Biochemist: The target is a helix-turn-helix protein of the cro/C1 type from Paracoccaceae, possibly just one domain of it, and the binder is a nanobody.

Target sequence: MAKLNKYLEAAKLGQAVFSESIGVTQATVSRLARGKMVPSLELALAIEVVTNGAVPVSSWVTPQPANPSSDIIQEAS

Starting nanobody: EVQLVESGGGVVQPGGSLRLSCVASRIISSIGTMAWYRQTPGNQRDWLATILSNGGADYADSVKGRFTVSRDNAKNTVYLQMNSLRPEDTALYYCRDVNTDYWGQGTLVTVSS

In silico complex, binder last:
Amino acid sequence: MAKLNKYLEAAKLGQAVFSESIGVTQATVSRLARGKMVPSLELALAIEVVTNGAVPVSSWVTPQPANPSSDIIQEAS
Amino acid sequence: EVQLVESGGGVVQPGGSLRLSCVASRIISSIGTMAWYRQTPGNQRDWLATILSNGGADYADSVKGRFTVSRDNAKNTVYLQMNSLRPEDTALYYCRDVNTDYWGQGTLVTVSS
Repeated sequence: MAKLNKYLEAAKLGQAVFSESIGVTQATVSRLARGKMVPSLELALAIEVVTNGAVPVSSWVTPQPANPSSDIIQEAS
Repeated sequence: EVQLVESGGGVVQPGGSLRLSCVASRIISSIGTMAWYRQTPGNQRDWLATILSNGGADYADSVKGRFTVSRDNAKNTVYLQMNSLRPEDTALYYCRDVNTDYWGQGTLVTVSS
């Protein structure tokens, strides 16, 4: 589960209210909270700002398991 | 460290209104996500409202339509406007900084005829 879900539970915030605060649909917030999508950089920054750092941009960068899909090499830079 | 101080509690008749304030001190940056809770003796603290730094807010069903949370970021202050107060709203009211889990000491609200 993404840090976003833990934050919303701790803050007692509904997904609909949060989605309006960051300019997306509730369905998008549901997918983000369940780890079913990764936000764009712009959206990740908006989430970090609104949550005052509790859900930082870095929380969306998942350490890859050994032998991830090809083309994931820039994290080492 | 955040120090939170609630104020504005008092005695009010049913149907009345009060505005609570929560001032944060010792913050180098602005306050973040803030929440209001209340507690009656022998019970856990009940969540009432949360407000995001950009003003987005959510409420418990029991107070929706009667209570409004707001903030003045320049003063590091959040407010709870309580309207149409009922005797069951009698409680100690706390503010909380959600990210740091710091709490104020509480301000007492008594609603009685």

Numbering runs sequentially along each chain, not by an antibody scheme. Where is the site?

Structural biologist: It takes in the target's helical residues Tyr7, Ala10, Ala11, Val17, Glu20, Ser21, Val50 and Thr51, and its loop residues Lys12, Leu13, Gly14, Asn52 and Ala54. All structures and outcomes here come from computation, not measurement. Each variant is built on the best design so far, the incumbent, and compared with it.

Biochemist: We begin with Thr33→Ser in CDR1 and Asn99→Gly in CDR3. What do the original residues do?

Structural biologist: Thr33 rests against the target's Tyr7 and hydrogen-bonds to it, while its backbone bonds to the target's Asn52. Asn99 bonds to the backbone of target residues Thr51 and Asn52. The variant ranks far lower, with no reliable placement on the target. Glycine cannot replace an amide's hydrogen bonds, but either substitution could contribute.

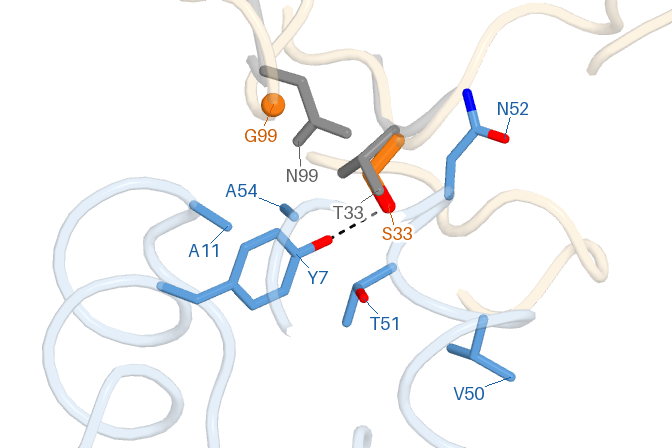
Thr33→Ser and Asn99→Gly near the target's Tyr7, Thr51 and Asn52, with old side chains gray, new ones orange and target residues blue. Throughout, dashed lines are the polar contacts of just the one model drawn; only those that persist from model to model count as bonds in the text.

Biochemist: What about Thr33→Val with Ser53→Arg in CDR2?

Structural biologist: Thr33 has those same contacts, and Ser53 hydrogen-bonds to the target's Val50 backbone. This pair ranks higher and becomes the incumbent. Val33 leans on the target's Thr51. Arg53 makes a backbone-to-backbone bond with Val50, lies against it and the target's Asn52, and also bonds to that asparagine. Binder Asn99 picks up a bond to Tyr7, though binder Arg96 loses one to the target's Ala10. Arginine's reach may help, but the two effects cannot be separated.

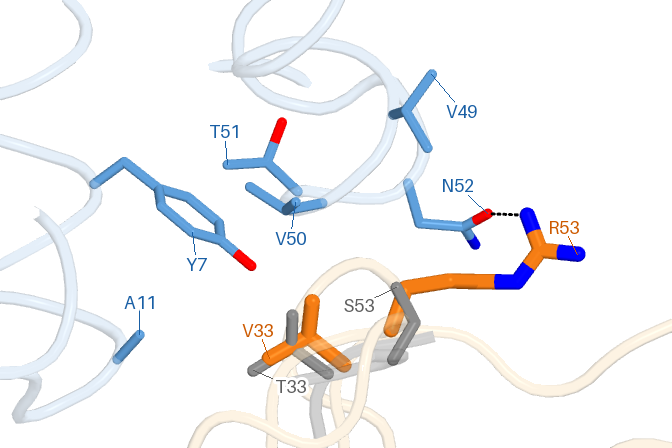
Thr33→Val and Ser53→Arg with the target's Tyr7, Val50, Thr51 and Asn52.

Biochemist: And Asn54→Met with Gly56→Leu, both in CDR2?

Structural biologist: Asn54 bonds to the target's Ser21 backbone and touches its Val50, while Gly56 only grazes target residues Val17 and Ser21. The result is expected to be a stronger binder, so both substitutions carry forward. Leu56 covers the target's Val17, Glu20 and Ser21, and Met54 just brushes Ser21. The binder's Arg96 regains its bond and its Val98 meets Tyr7, although Arg53's backbone bond goes. Leucine plausibly buries helix surface that glycine leaves open, but it is not tested alone.

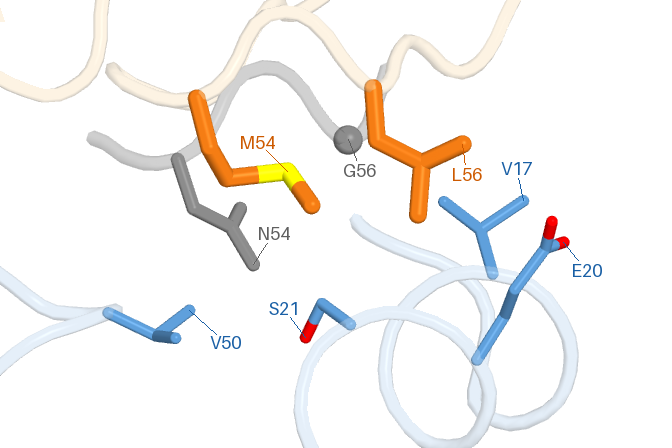
Asn54→Met and Gly56→Leu with the target's Val17, Glu20, Ser21 and Val50.

Biochemist: How about Asp58→Ser in CDR2 and Arg96→Thr in CDR3?

Structural biologist: Asp58 bonds to the target's Gly14 backbone and sits against its Val17. Arg96 bonds to the backbone of Ala10. The variant ranks lower. Ser58 keeps the Gly14 bond but not the Val17 contact, and Thr96 makes no lasting contact. Binder Leu56 also slips off Val17, and binder Val98 off Tyr7. The shorter side chains probably lack the reach.

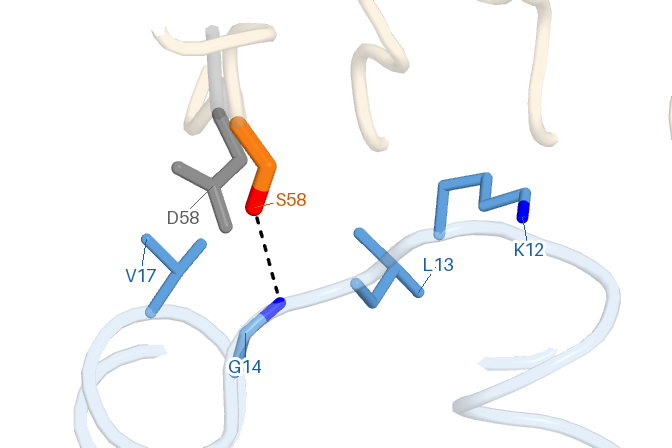
Asp58→Ser with the target's Lys12, Leu13, Gly14 and Val17.

Biochemist: What does Asn99→Gly do by itself?

Structural biologist: In the incumbent, Asn99 bonds to the target's Tyr7 and to its backbone at Thr51 and Asn52. Without it, we expect a much weaker binder. Gly99 has no consistent hold on the target, and neighboring Val98 leaves Tyr7. An amide both donates and accepts hydrogen bonds, so asparagine probably anchors CDR3 here.

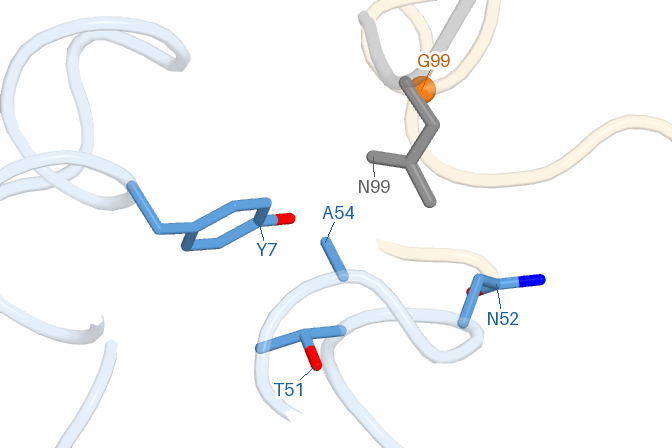
Asn99→Gly with the target's Tyr7, Thr51, Asn52 and Ala54.

Biochemist: Take Gly32→Lys in CDR1 with Leu56→His.

Structural biologist: Gly32 skims the target's Asn52, and Leu56 covers its Val17, Glu20 and Ser21. This one ranks far below the incumbent. Lys32 lies against Asn52, while His56 keeps Glu20 and Ser21 but misses Val17, and binder Val98 loses Tyr7. A polar ring may suit that surface less well, or lysine may crowd CDR1. These modest contact changes do not explain so large a drop.

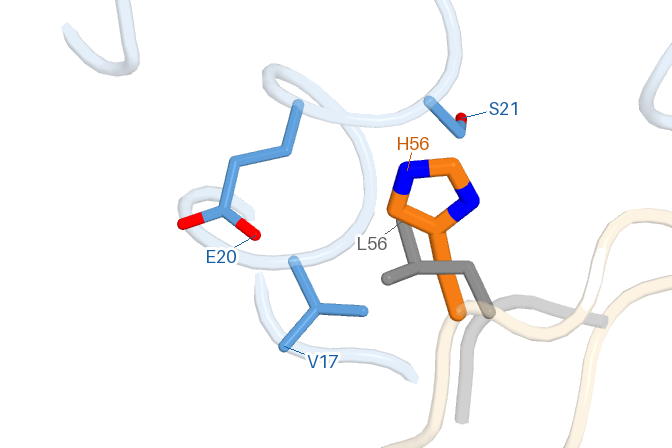
Leu56→His with the target's Val17, Glu20 and Ser21.

Biochemist: Then Thr50→Tyr in CDR2, together with Arg96→Gly?

Structural biologist: Thr50 hydrogen-bonds to the target's Ala11 backbone and nestles against its Leu13, and Arg96 bonds to the Ala10 backbone. The predicted result is a far weaker binder, with no dependable docking arrangement. Both bonds to this stretch of backbone are at risk, and tyrosine may be too large for threonine's place.

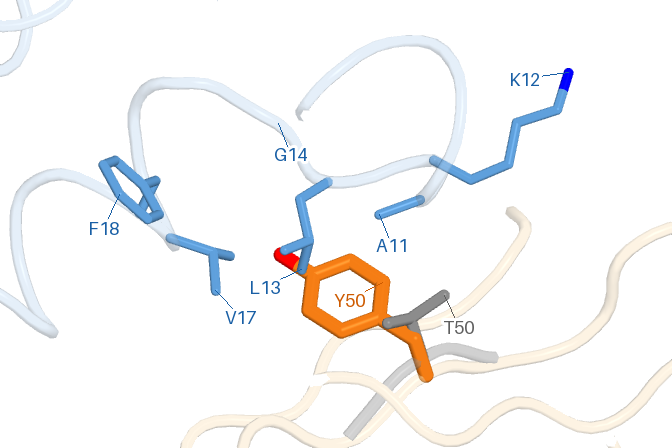
Thr50→Tyr overlaid on the incumbent's pose, near the target's Ala11, Lys12 and Leu13.

Biochemist: Suppose Thr50→Tyr comes with Val33→Ile instead.

Structural biologist: Thr50 has the contacts just described, and Val33 now bonds through its backbone to the target's Asn52. Again the ranking is far lower, and the complex is too uncertain to read. Tyrosine is the shared suspect, although isoleucine adds bulk of its own.

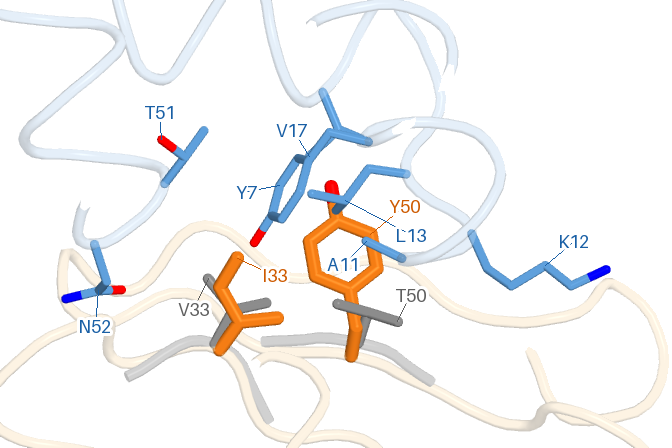
Val33→Ile and Thr50→Tyr overlaid on the incumbent's pose, near the target's Tyr7, Ala11, Leu13 and Asn52.

Biochemist: What happens with Asn99→Tyr alone?

Structural biologist: It replaces the amide that bonds to target residues Tyr7, Thr51 and Asn52. The variant ranks much lower, and no trustworthy pose emerges. Tyrosine can hydrogen-bond, but its hydroxyl sits at the end of a large ring, probably in the wrong place for these partners.

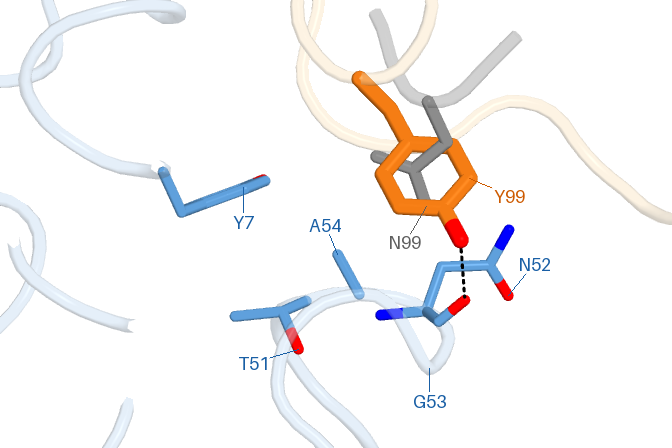
Asn99→Tyr with the target's Tyr7, Thr51, Asn52, Gly53 and Ala54.

Biochemist: And Gly32→His with Leu52→Asn in the binder's CDR2?

Structural biologist: Gly32 lightly touches the target's Asn52, while the binder's Leu52 lies against the target's Leu13 and Val50. Expect a much weaker binder, whose position on the target is unresolved. An amide is a poor match for two hydrophobic side chains, which offers one explanation, though histidine could also be responsible.

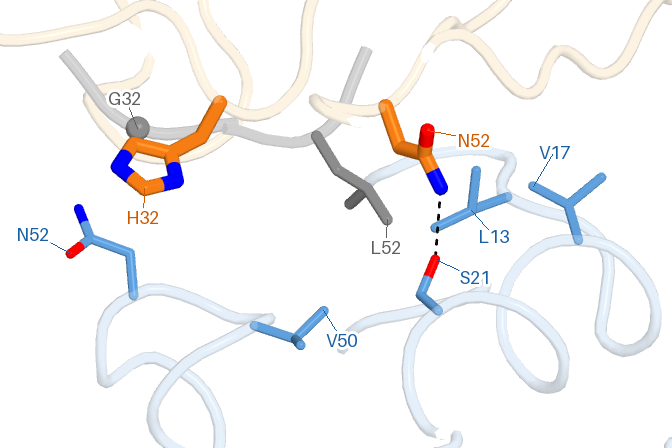
Gly32→His and Leu52→Asn with the target's Leu13, Val17, Val50 and Asn52.

Biochemist: What about Val33→Leu on its own?

Structural biologist: Val33's contribution is that backbone bond to the target's Asn52. With leucine, the design ranks far lower. Leu33 reaches the target's Tyr7, but the bond disappears, binder Leu52 leaves the target's Val50, and binder Leu56 leaves Val17. The longer side chain may wedge the surfaces apart, gaining a local contact at CDR2's expense.

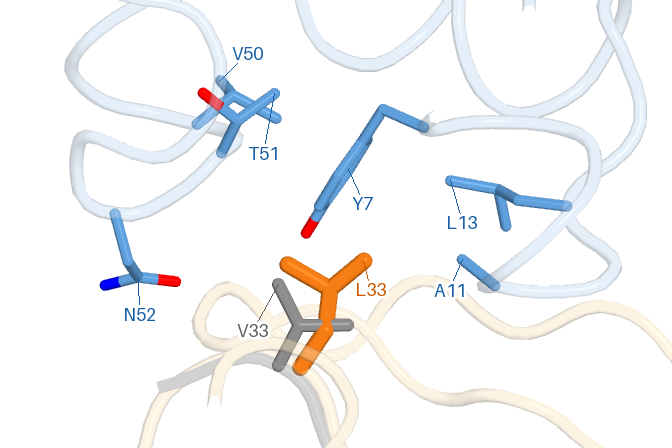
Val33→Leu with the target's Tyr7, Ala11, Val50, Thr51 and Asn52.

Biochemist: How do Leu56→Tyr and Asp58→Tyr fare together?

Structural biologist: Leu56 spans the target's Val17, Glu20 and Ser21, and Asp58 touches Val17 and bonds to the Gly14 backbone. The pair is expected to give a far weaker binder, and it has no convincing bound arrangement. Two large rings may overcrowd this surface, with neither singled out.

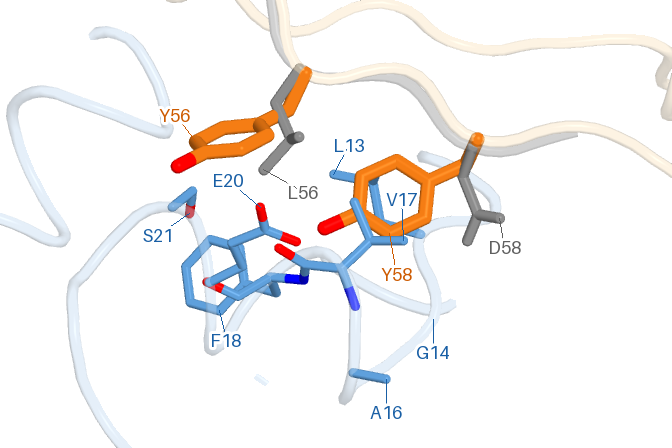
Leu56→Tyr and Asp58→Tyr overlaid on the incumbent's pose, near the target's Gly14, Val17, Glu20 and Ser21.

Biochemist: And Arg96→Gly without a partner?

Structural biologist: Arg96 supplies the bond to the target's Ala10 backbone. Removing it ranks lower. Gly96 makes no persistent contact, and the binder's Leu56 and Val98 lose Val17 and Tyr7 respectively, just as in the variant with Thr96. Arginine's long reach probably steadies the interface. The drop is smaller than when Thr50→Tyr comes along, which suggests that tyrosine carries its own cost.

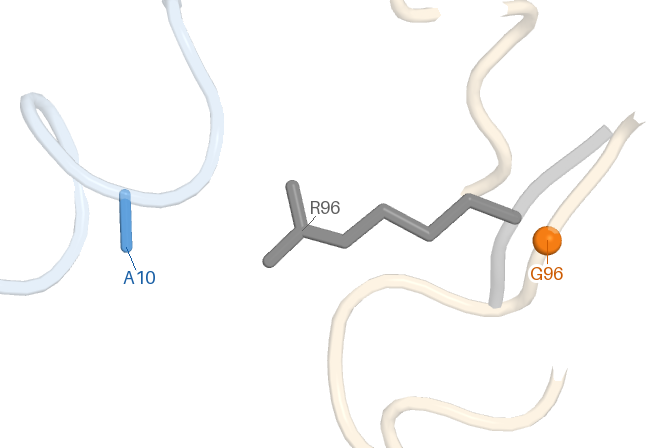
Arg96→Gly with the target's Ala10.

Biochemist: What does Asn99→Met give?

Structural biologist: The starting point is again asparagine's bonds to the target's Tyr7, Thr51 and Asn52. Methionine ranks far lower, leaving the binding geometry uncertain. It is flexible but largely nonpolar, so it probably cannot satisfy the backbone groups that the amide pairs with.

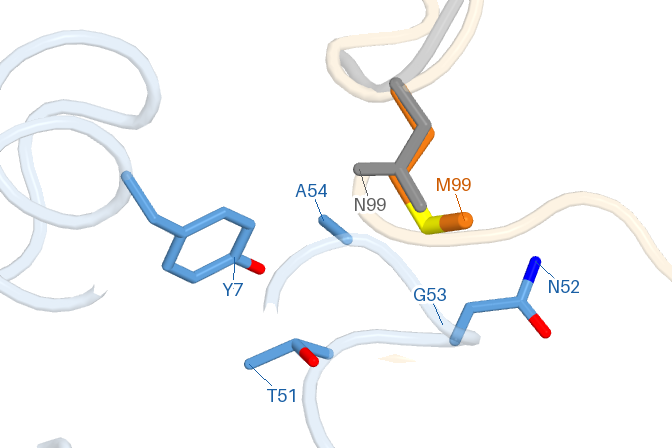
Asn99→Met with the target's Tyr7, Thr51, Asn52, Gly53 and Ala54.

Biochemist: Consider Asn99→Gly with Asp101→Gly, also in CDR3.

Structural biologist: Asn99 makes those same bonds, whereas Asp101 has no regular contact with the target. A much weaker binder is predicted, without a credible pose. Losing Asn99 is already very costly alone, so this says little about Asp101.

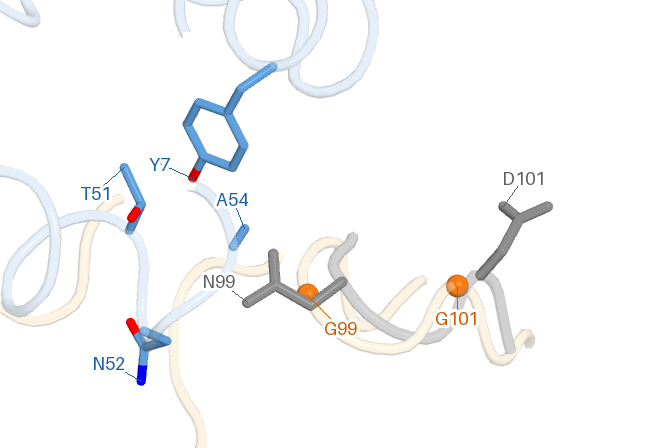
Asn99→Gly and Asp101→Gly with the target's Tyr7, Thr51, Asn52 and Ala54.

Biochemist: What about Val33→Ala?

Structural biologist: Val33 bonds to the target's Asn52 through its backbone. The alanine variant ranks higher and takes over as incumbent. Ala33 only grazes the target's Tyr7 and Asn52, and binder Thr50 now settles against Ala11. Meanwhile the binder's Leu56 loses Val17, and its Val98 and Asn99 both lose Tyr7, so the contacts do not readily explain the gain. Given the leucine result, a small side chain may simply fit more comfortably.

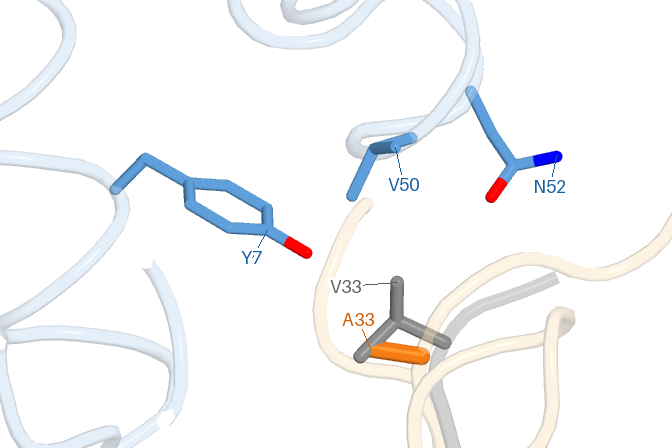
Val33→Ala with the target's Tyr7, Val50 and Asn52.

Biochemist: And Asn99→Phe on that background?

Structural biologist: Here Asn99 bonds only to the target's backbone, at Thr51 and Asn52. Phenylalanine ranks much lower. Its ring rests on the target's Gly53 and Ala54, but the hydrogen bonds are gone and binder Leu52 loses the target's Val50. Nonpolar contact apparently cannot replace the amide.

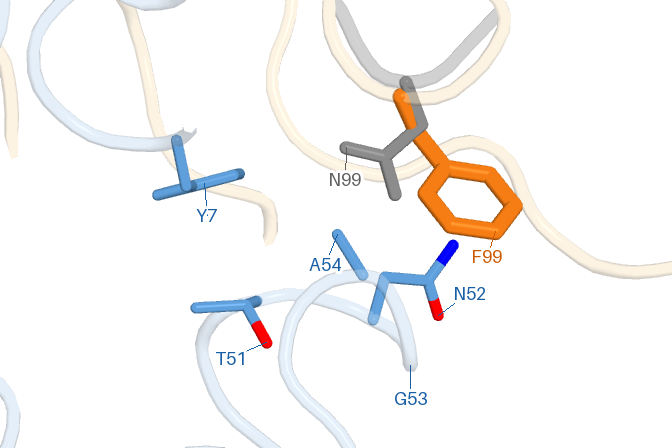
Asn99→Phe with the target's Tyr7, Thr51, Asn52, Gly53 and Ala54.

Biochemist: How about Thr50→Asn with Met54→Val?

Structural biologist: Thr50 bonds to the target's Ala11 backbone and fits against Ala11 and Leu13, while Met54 rests on its Ser21. This is expected to be a far weaker binder, and its placement is unreliable. Asparagine lacks threonine's methyl group and valine lacks methionine's length, so either could matter.

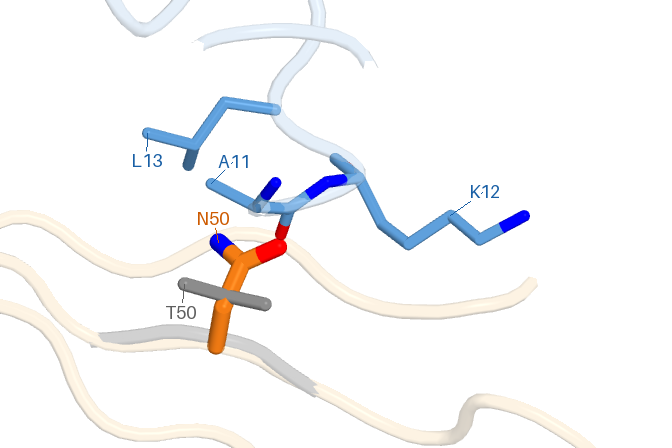
Thr50→Asn overlaid on the incumbent's pose, near the target's Ala11, Lys12 and Leu13.

Biochemist: Which design comes out best overall?

Structural biologist: The one carrying Thr33→Ala, Ser53→Arg, Asn54→Met and Gly56→Leu. It ranks far higher than the start, and its interface is predicted with confidence.

Final sequence: EVQLVESGGGVVQPGGSLRLSCVASRIISSIGAMAWYRQTPGNQRDWLATILRMGLADYADSVKGRFTVSRDNAKNTVYLQMNSLRPEDTALYYCRDVNTDYWGQGTLVTVSS

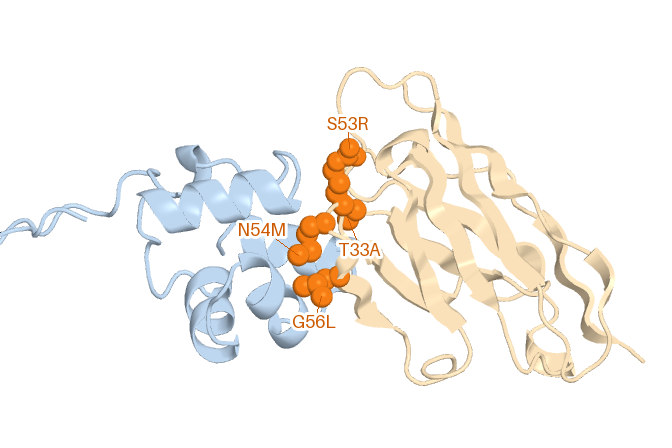
The whole final complex, with the target pale blue, the binder pale orange and side chains that differ from the start as orange spheres.

Biochemist: So what does this target want from a binder?

Structural biologist: The predictions favor side chains that hydrogen-bond to its backbone. The clearest case is binder Asn99 at the target's Thr51 and Asn52, followed by the long Arg96 at Ala10. Binder Thr50 at Ala11 and Asp58 at Gly14 fit the pattern, though neither is changed alone.

Around those bonds, the favored design lays nonpolar side chains on the target: Leu52 on Leu13 and Val50, Val98 on Ala11, and framework Trp47 on Lys12. Its Met54 and Leu56 cover the target helix at Ser21, and its Arg53 lies along the target's Asn52, although these three are supported only by paired substitutions. At binder position 33, small is favored, with alanine above valine and valine far above leucine.

The predictions argue against swapping Asn99 for glycine, methionine or an aromatic residue, shortening Arg96, or enlarging position 33. With less certainty, they also disfavor large rings at binder positions 50, 56 and 58, a polar residue in place of Leu52, and bulk in place of Gly32.